# Minibinder variants against an Anaeromyxobacter SAM-dependent methyltransferase

Target sequence: MKRTAKLALRNREALAAALDEFLPETGEVLELGSGTGEHAVFLAARFPALAWQPSDPDPEARASVRAWAKEARLPNLRPPLDLDLVAPAWRRRRAGAVLCVNVLHVTPPACAAALCGGAAEVLPAGGPLCVYGPFSHRGAPLAGRLARFDAELRAHDPALGVREVEALAEEAARAGLRLEAELELPAVEGDRLLVFRRGG

Starting minibinder: MPTVELVFTSIRAASVQPSKPDPRRAVLTFRNSRGIRFRFRMLPSDAQAVLRAFERNPGRKALLPVKPGSDRRLLRRIGRLLRALA

Folding the sequences together gives this model.
Amino acid sequence: MKRTAKLALRNREALAAALDEFLPETGEVLELGSGTGEHAVFLAARFPALAWQPSDPDPEARASVRAWAKEARLPNLRPPLDLDLVAPAWRRRRAGAVLCVNVLHVTPPACAAALCGGAAEVLPAGGPLCVYGPFSHRGAPLAGRLARFDAELRAHDPALGVREVEALAEEAARAGLRLEAELELPAVEGDRLLVFRRGG
Amino acid sequence: MPTVELVFTSIRAASVQPSKPDPRRAVLTFRNSRGIRFRFRMLPSDAQAVLRAFERNPGRKALLPVKPGSDRRLLRRIGRLLRALA
């Protein structure tokens, strides 16, 4: 059964335009936490030369990805894998890029370190880890809609919340990844694309 | 000498700050007409060259020479991104 997340998709065109400058021309993009699959379908259609590998540990999310993929009939969009960000199975793979869309704020804080460590093992030298979602900056208080969203997450589960760019950059550095770019995107306050590169 | 075209028609401000996590890098920040910010961690000499090009060509285009030792790939990405996201 297809699922949809209309609000999360508002920036998809801007996200695709930004990713065009950072993704490799060919090879596999490993997406972690594909959720409904709507970003996976949209991005696979936008980047037909890339093999798009969605994944999610939730079997209902994977069913949604399959339903969207069946409708879209994209030859470069692979079936979803059962991959868990914190588990070791995905770290033994190889991919030209790793993508994580709207995951870190709805997962425990330990997931940032797991993502960075795994991406360092999966990516070639110079390969990108692309992380999209709401983020804050250390020392800048949350305000407005972003503050309300953060409070709602923490009320649901105190381990969740909007993550700091600096905290993720520190985890990335410990894993041998360097933050190259941070692009704010216009439709959702606080949303940005963070692009890290694996060093040599 | 190769060049990179930089399109500043939508860029209202630019700045360079040192990168705290990596002092061998600088952070180049652009702010567009809608207040949207784009930040790049890059070689300090490249960041300063881009900043000078903006300061000399506000609201216009510039051709930036790519000197030996520059990160040509990143400068080209910035140029394409400025065109696409402006």
């Amino acid at each position: 059964m297809k699922r949809t997340a209309k609000l999360a998709l508002r920036n998809r065109e801007a996200l695709a335009a930004a990713l065009d400058e950072f993704l490799p021309e060919t090879g596999e993009v490993l997406e972690l936490g594909s959720g409904t699959g709507e970003h996976a379908v949209f991005l696979a259609a936008r980047f037909p030369a890339l093999a798009w590998q969605p994944s999610d540990p939730d079997p209902e999310a994977r069913a949604s990805v399959r339903a969207w993929a069946k409708e879209a009939r994209l030859p470069n969009l692979r079936p979803p894998l059962d991959l868990d960000l914190v588990a070791p199975a995905w770290r033994r793979r190889r991919a030209g890029a790793v993508l994580c869309v709207n995951v870190l704020h709805v997962t425990p804080p330990a997931c940032a370190a797991a993502l960075c460590g795994g991406a360092a093992e999966v990516l070639p030298a110079g390969g990108p880890l692309c992380v999209y979602g709401p983020f804050s900056h250390r020392g800048a208080p949350l305000a407005g809609r972003l503050a309300r969203f953060d409070a709602e997450l923490r009320a649901h589960d105190p381990a969740l919340g909007v993550r700091e760019v600096e905290a993720l950059a520190e985890e990335a550095a410990r894993a041998g990844l360097r933050l190259e770019a941070e692009l704010e995107l216009p439709a959702v306050e606080g949303d940005r694309l963070l692009v890290f590169r694996r060093g040599g | 000498m190769p060049t990179v075209e930089l399109v500043f028609t939508s860029i209202r401000a630019a700045s360079v700050q040192p990168s705290k996590p990596d002092p061998r890098r600088a952070v180049l920040t652009f702010r567009n007409s809608r207040g949207i910010r784009f930040r790049f961690r890059m070689l300090p000499s490249d960041a300063q060259a881009v900043l000078r090009a903006f300061e000399r060509n506000p609201g216009r285009k510039a051709l930036l020479p790519v000197k030996p030792g520059s990160d040509r790939r990143l400068l080209r990405r910035i140029g394409r991104l400025l065109r696409a996201l402006a």

All structures and effects here are computed rather than measured, with each outcome resting on how a modelled interface scores.

## Round 1: F38R

What happens when Phe38, in the binder's fourth strand, becomes arginine?

Prediction: The swap is computed to be unfavorable, and the starting design remains the parent sequence.

Both side chains rest against target Leu183, and arginine adds a hydrogen bond to the backbone of target Glu184. That bond may not repay the cost of placing a charge beside a nonpolar side chain.

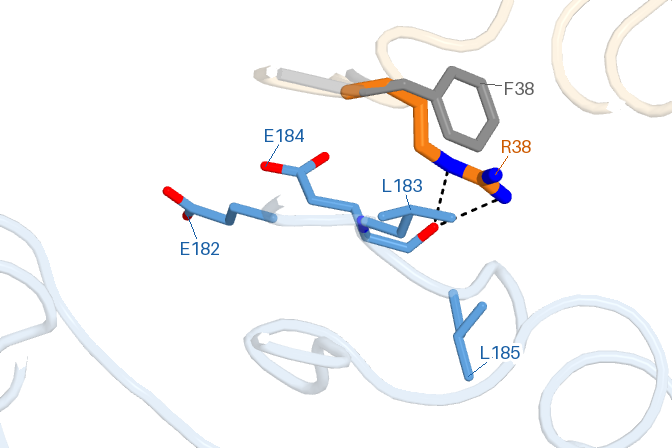
F38R near target Leu183 and Glu184, with the old side chain in gray, the new one in orange and target residues in blue. Only one of the repeated predictions is pictured each time, with dashes for its possible hydrogen bonds; the text goes by what most predictions agree on, which may be fewer bonds.

## Round 2: R41Y

How does tyrosine fare in place of Arg41, further along that strand?

Prediction: R41Y scores above the parent sequence and is carried forward.

Like arginine, tyrosine lies against target Leu179 and Glu180 and shares a backbone hydrogen bond with Glu180. It also makes a new hydrogen bond to target Glu182. Either this bond or the fit of the ring could explain the gain.

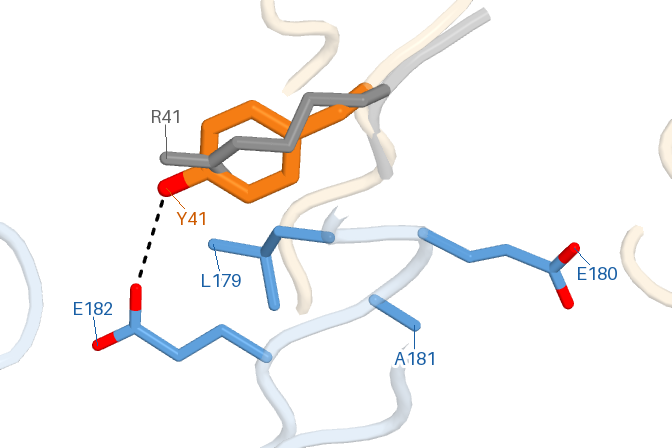
R41Y beside target residues Leu179 through Glu182.

## Round 3: P21L

What does leucine do in place of Pro21, in a binder loop?

Prediction: This swap is predicted to be advantageous, so it joins R41Y in the parent sequence.

Proline makes no lasting contact with the target, whereas leucine reaches Glu166 and Ala169 on a target helix. The longer nonpolar side chain probably helps by burying additional surface.

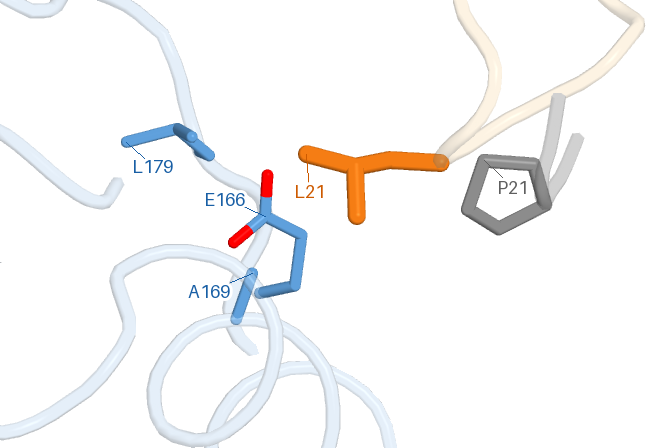
P21L with target Glu166, Ala169 and Leu179.

## Round 4: R77Y

What if Arg77, in the binder's second helix, becomes tyrosine?

Prediction: The variant scores far below the parent sequence, and Arg77 stays.

Tyrosine still touches target Glu21 and Phe22, but lacks arginine's hydrogen bond to the Glu21 backbone and its salt bridge with target Glu180. Binder Arg73 now pairs with Glu180, coming near the like charge of target Arg197, and binder Leu81 loses contact with target Leu183. The missing polar bonds are plausible causes, though this round cannot separate them.

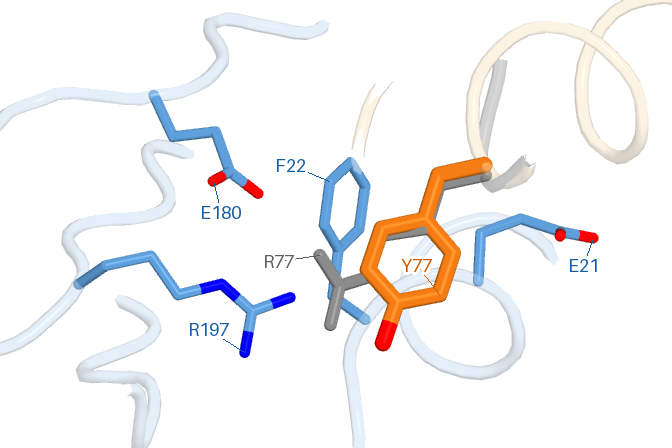
R77Y among target Glu21, Phe22, Glu180 and Arg197.

## Round 5: Y41F

Does it matter if binder Tyr41 loses its hydroxyl and becomes phenylalanine?

Prediction: The two score about the same, and the parent sequence keeps Tyr41.

Phenylalanine gives up the hydrogen bond to target Glu182, retains the other contacts and adds one with target Ala181. This suggests that the aromatic ring, more than the hydroxyl, accounts for tyrosine's advantage over arginine.

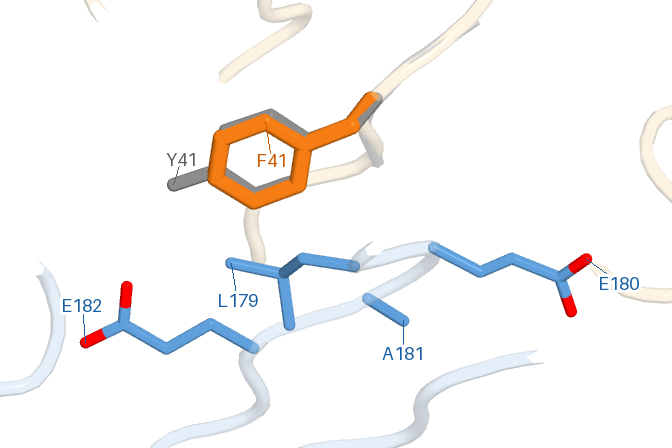
Y41F alongside target Leu179, Glu180, Ala181 and Glu182.

## Round 6: K20E

What follows from reversing a charge in the binder's loop, turning Lys20 into glutamate?

Prediction: The reversal is computed to be neutral and is not carried forward.

Neither residue stays in contact with the target, which probably explains why the charge matters so little, even right next to binder Leu21.

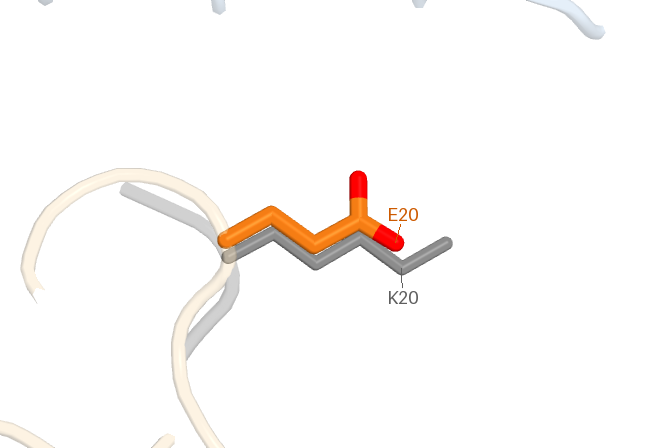
K20E, with no target residue near enough to be drawn.

## Round 7: R39M

How does methionine compare with Arg39 in the binder's fourth strand?

Prediction: R39M is predicted to be tolerated, with no real gain, so Arg39 remains.

Methionine preserves the packing and backbone hydrogen bond with target Glu182. It loses the salt bridge to that residue, but also removes a positive charge close to target Arg192. These effects may cancel, or the backbone bond may simply be what counts most.

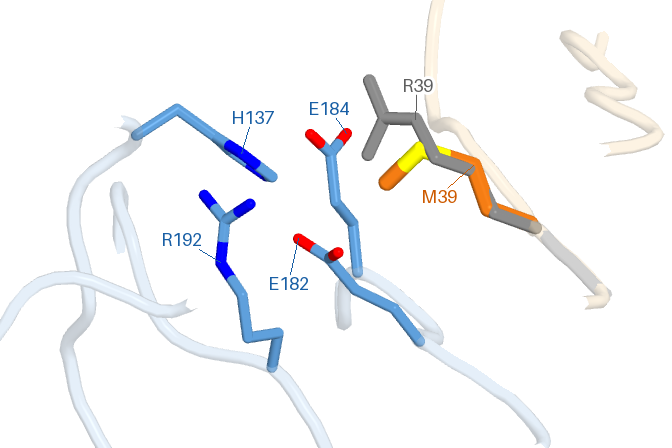
R39M with target His137, Glu182, Glu184 and Arg192.

## Round 8: R80H

What is the effect of histidine in place of Arg80, on the binder's second helix?

Prediction: The variant scores about level with the parent sequence, which is left unchanged.

Arginine forms a salt bridge with target Glu21, while histidine offers a hydrogen bond, and both lean against that residue. Either kind of polar partner seems adequate.

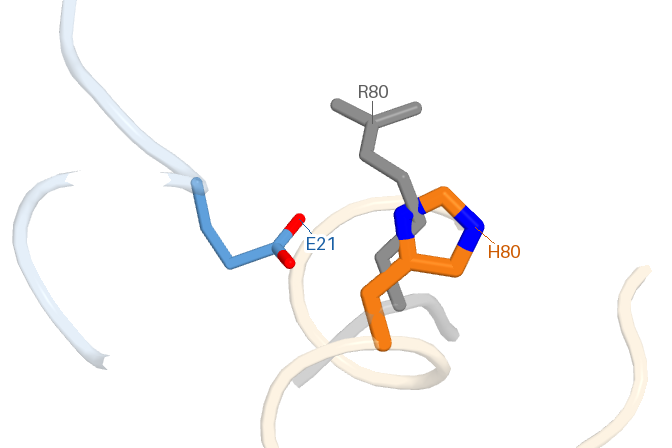
R80H next to target Glu21.

## Round 9: R39P

What happens when binder Arg39 becomes proline?

Prediction: The swap is computed to be strongly unfavorable and is dropped.

The variant cannot be placed reliably on the target, so there are no new contacts to inspect. Arginine and methionine both form a backbone hydrogen bond with target Glu182. Proline has no amide hydrogen and fits poorly in strands, so it probably disrupts this pairing.

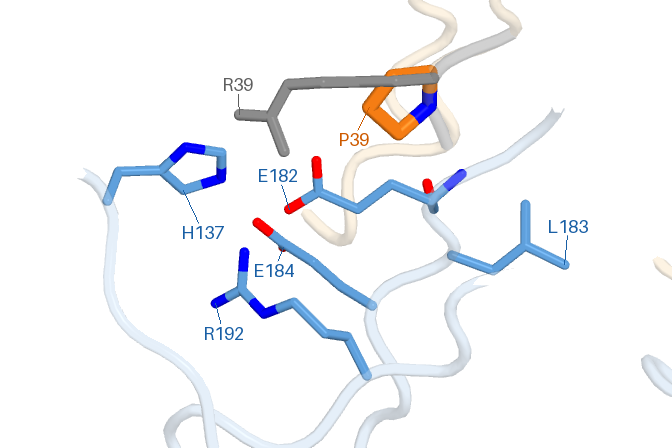
R39P overlaid on the parent sequence's pose, near target Glu182, Leu183, Glu184 and Arg192.

## Round 10: R77E

How does the design respond to glutamate in place of binder Arg77?

Prediction: R77E is far inferior by the score, and arginine is retained.

No dependable bound arrangement emerges. Arginine sits by target Glu21 and Glu180, so a glutamate here would plausibly be repelled by both acidic neighbours.

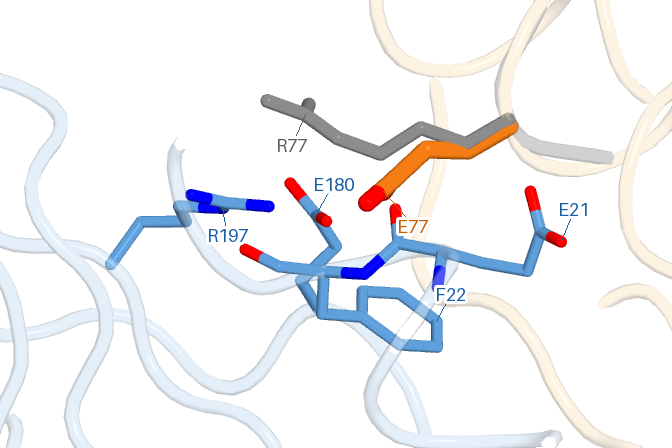
R77E overlaid on the parent sequence's pose, with target Glu21, Phe22, Glu180 and Arg197.

## Round 11: F40Y

What comes of adding a hydroxyl to Phe40, in the binder's fourth strand, to make tyrosine?

Prediction: This variant scores below the parent sequence, so Phe40 stays.

Both rings contact target Ala181 and Leu183, but with tyrosine present, binder Leu81 no longer meets Leu183. The hydroxyl may be awkward to accommodate in this nonpolar patch.

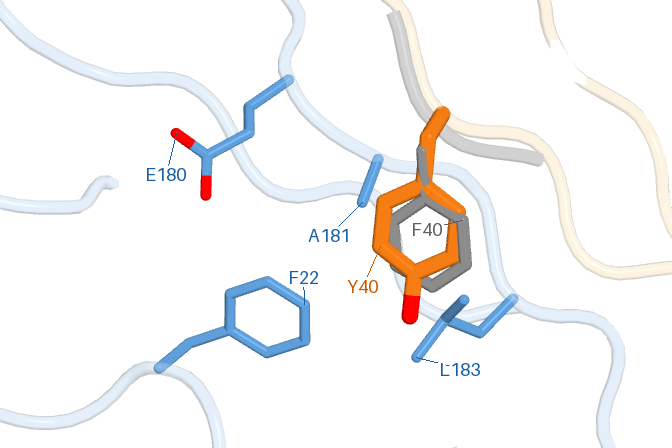
F40Y with target Phe22, Glu180, Ala181 and Leu183.

## Round 12: F40R

What if binder Phe40 becomes arginine instead?

Prediction: F40R is predicted to be severely damaging and is set aside.

The modelled binder finds no convincing position on the target. A likely reason is that a charged, flexible side chain cannot replace the ring's hydrophobic packing against target Ala181 and Leu183.

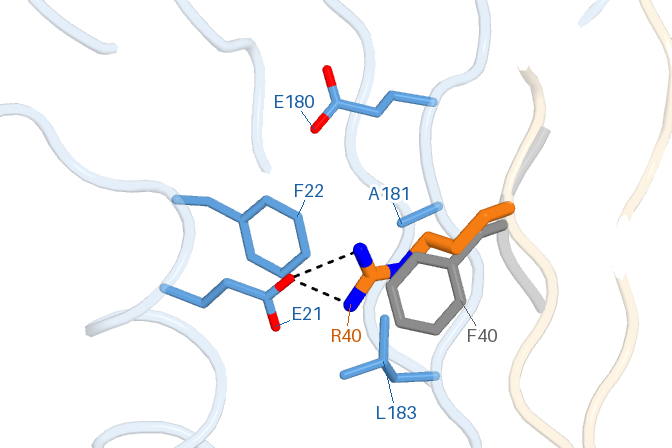
F40R with target Glu21, Phe22, Ala181 and Leu183.

## Round 13: F40V

How does valine, also nonpolar, compare with binder Phe40?

Prediction: Valine is inferior by the score, and the parent sequence keeps phenylalanine.

The smaller side chain only grazes target Glu180 and Ala181 and no longer reaches Leu183. Target Glu184 also loses its contact with binder Ile36 and a hydrogen bond from the backbone of binder Arg37. Position 40 appears to need bulk as well as hydrophobicity.

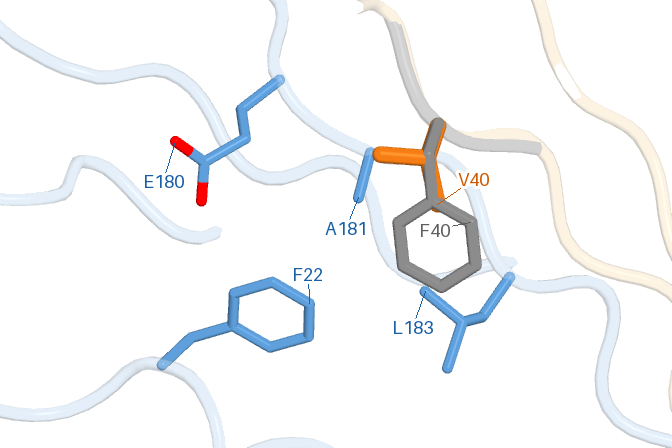
F40V near target Glu180, Ala181 and Leu183.

## Round 14: R77N

What does asparagine do in place of binder Arg77?

Prediction: The swap is predicted to be tolerated, scoring much like the parent sequence, and is not adopted.

Asparagine keeps the hydrogen bond to the backbone of target Glu21, while losing arginine's packing and its salt bridge with target Glu180. Like charges also approach each other: binder Asp71 and target Glu180, and binder Arg73 and target Arg197. The salt bridge therefore looks dispensable, and the bond to the backbone, which tyrosine lacks, may matter more.

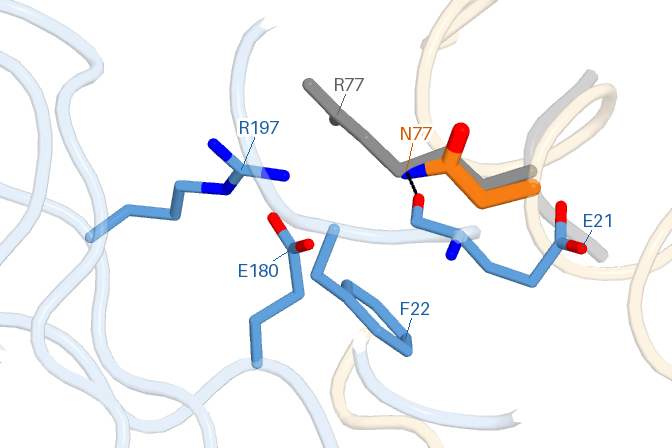
R77N among target Glu21, Phe22, Glu180 and Arg197.

## Round 15: F38M

How does methionine fare in place of Phe38 on the binder's fourth strand?

Prediction: F38M is computed to be favorable and enters the parent sequence.

Methionine rests on target Leu183, as phenylalanine does. Elsewhere, binder Ile36 and Arg37 each lose a contact with target Glu184, and binder Leu81 loses one with Leu183. The contacts do not explain the gain, though a flexible, uncharged side chain may simply fit better.

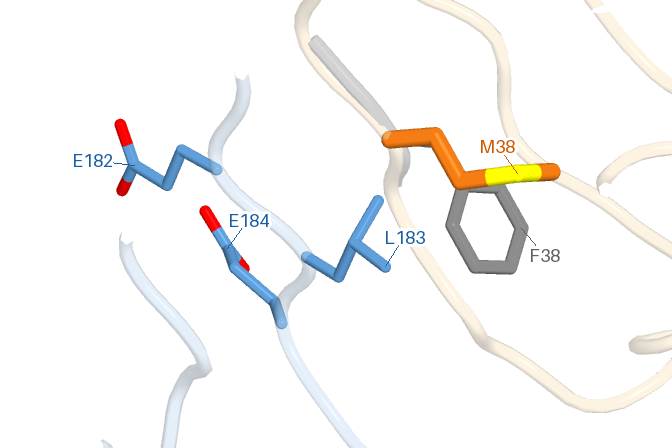
F38M beside target Glu182, Leu183 and Glu184.

## What this target wants from a binder

The best design in the series combines P21L, F38M and R41Y. It scores far above the starting design, and its interface is predicted with confidence.

Final sequence: MPTVELVFTSIRAASVQPSKLDPRRAVLTFRNSRGIRMRFYMLPSDAQAVLRAFERNPGRKALLPVKPGSDRRLLRRIGRLLRALA

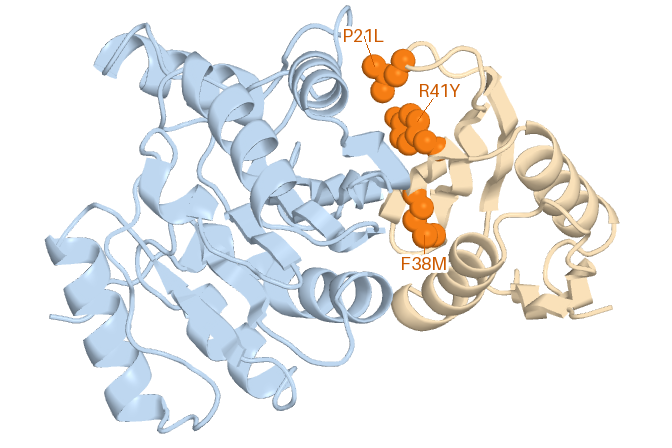
The whole final complex, with the target in pale blue, the binder in pale orange and the side chains from P21L, F38M and R41Y as orange spheres.

The predictions favor a binder strand whose backbone, at positions 37, 39 and 41, pairs with target Glu184, Glu182 and Glu180. Along that strand they prefer methionine at 38, phenylalanine at 40 and an aromatic ring at 41, while 39 accepts arginine or methionine.

Beyond the strand, they favor leucine at binder position 21, reaching target Glu166 and Ala169. Binder position 77 does best with arginine or asparagine, both of which hydrogen-bond to the backbone of target Glu21. At binder position 80, arginine and histidine serve about equally as partners for that glutamate.

The swaps predicted to be damaging show what to avoid in the binder: arginine at 38, proline at 39, a polar or small side chain at 40, and tyrosine or glutamate at 77. Overall, backbone hydrogen bonds and well-fitted nonpolar packing appear to count for more than any single salt bridge tested.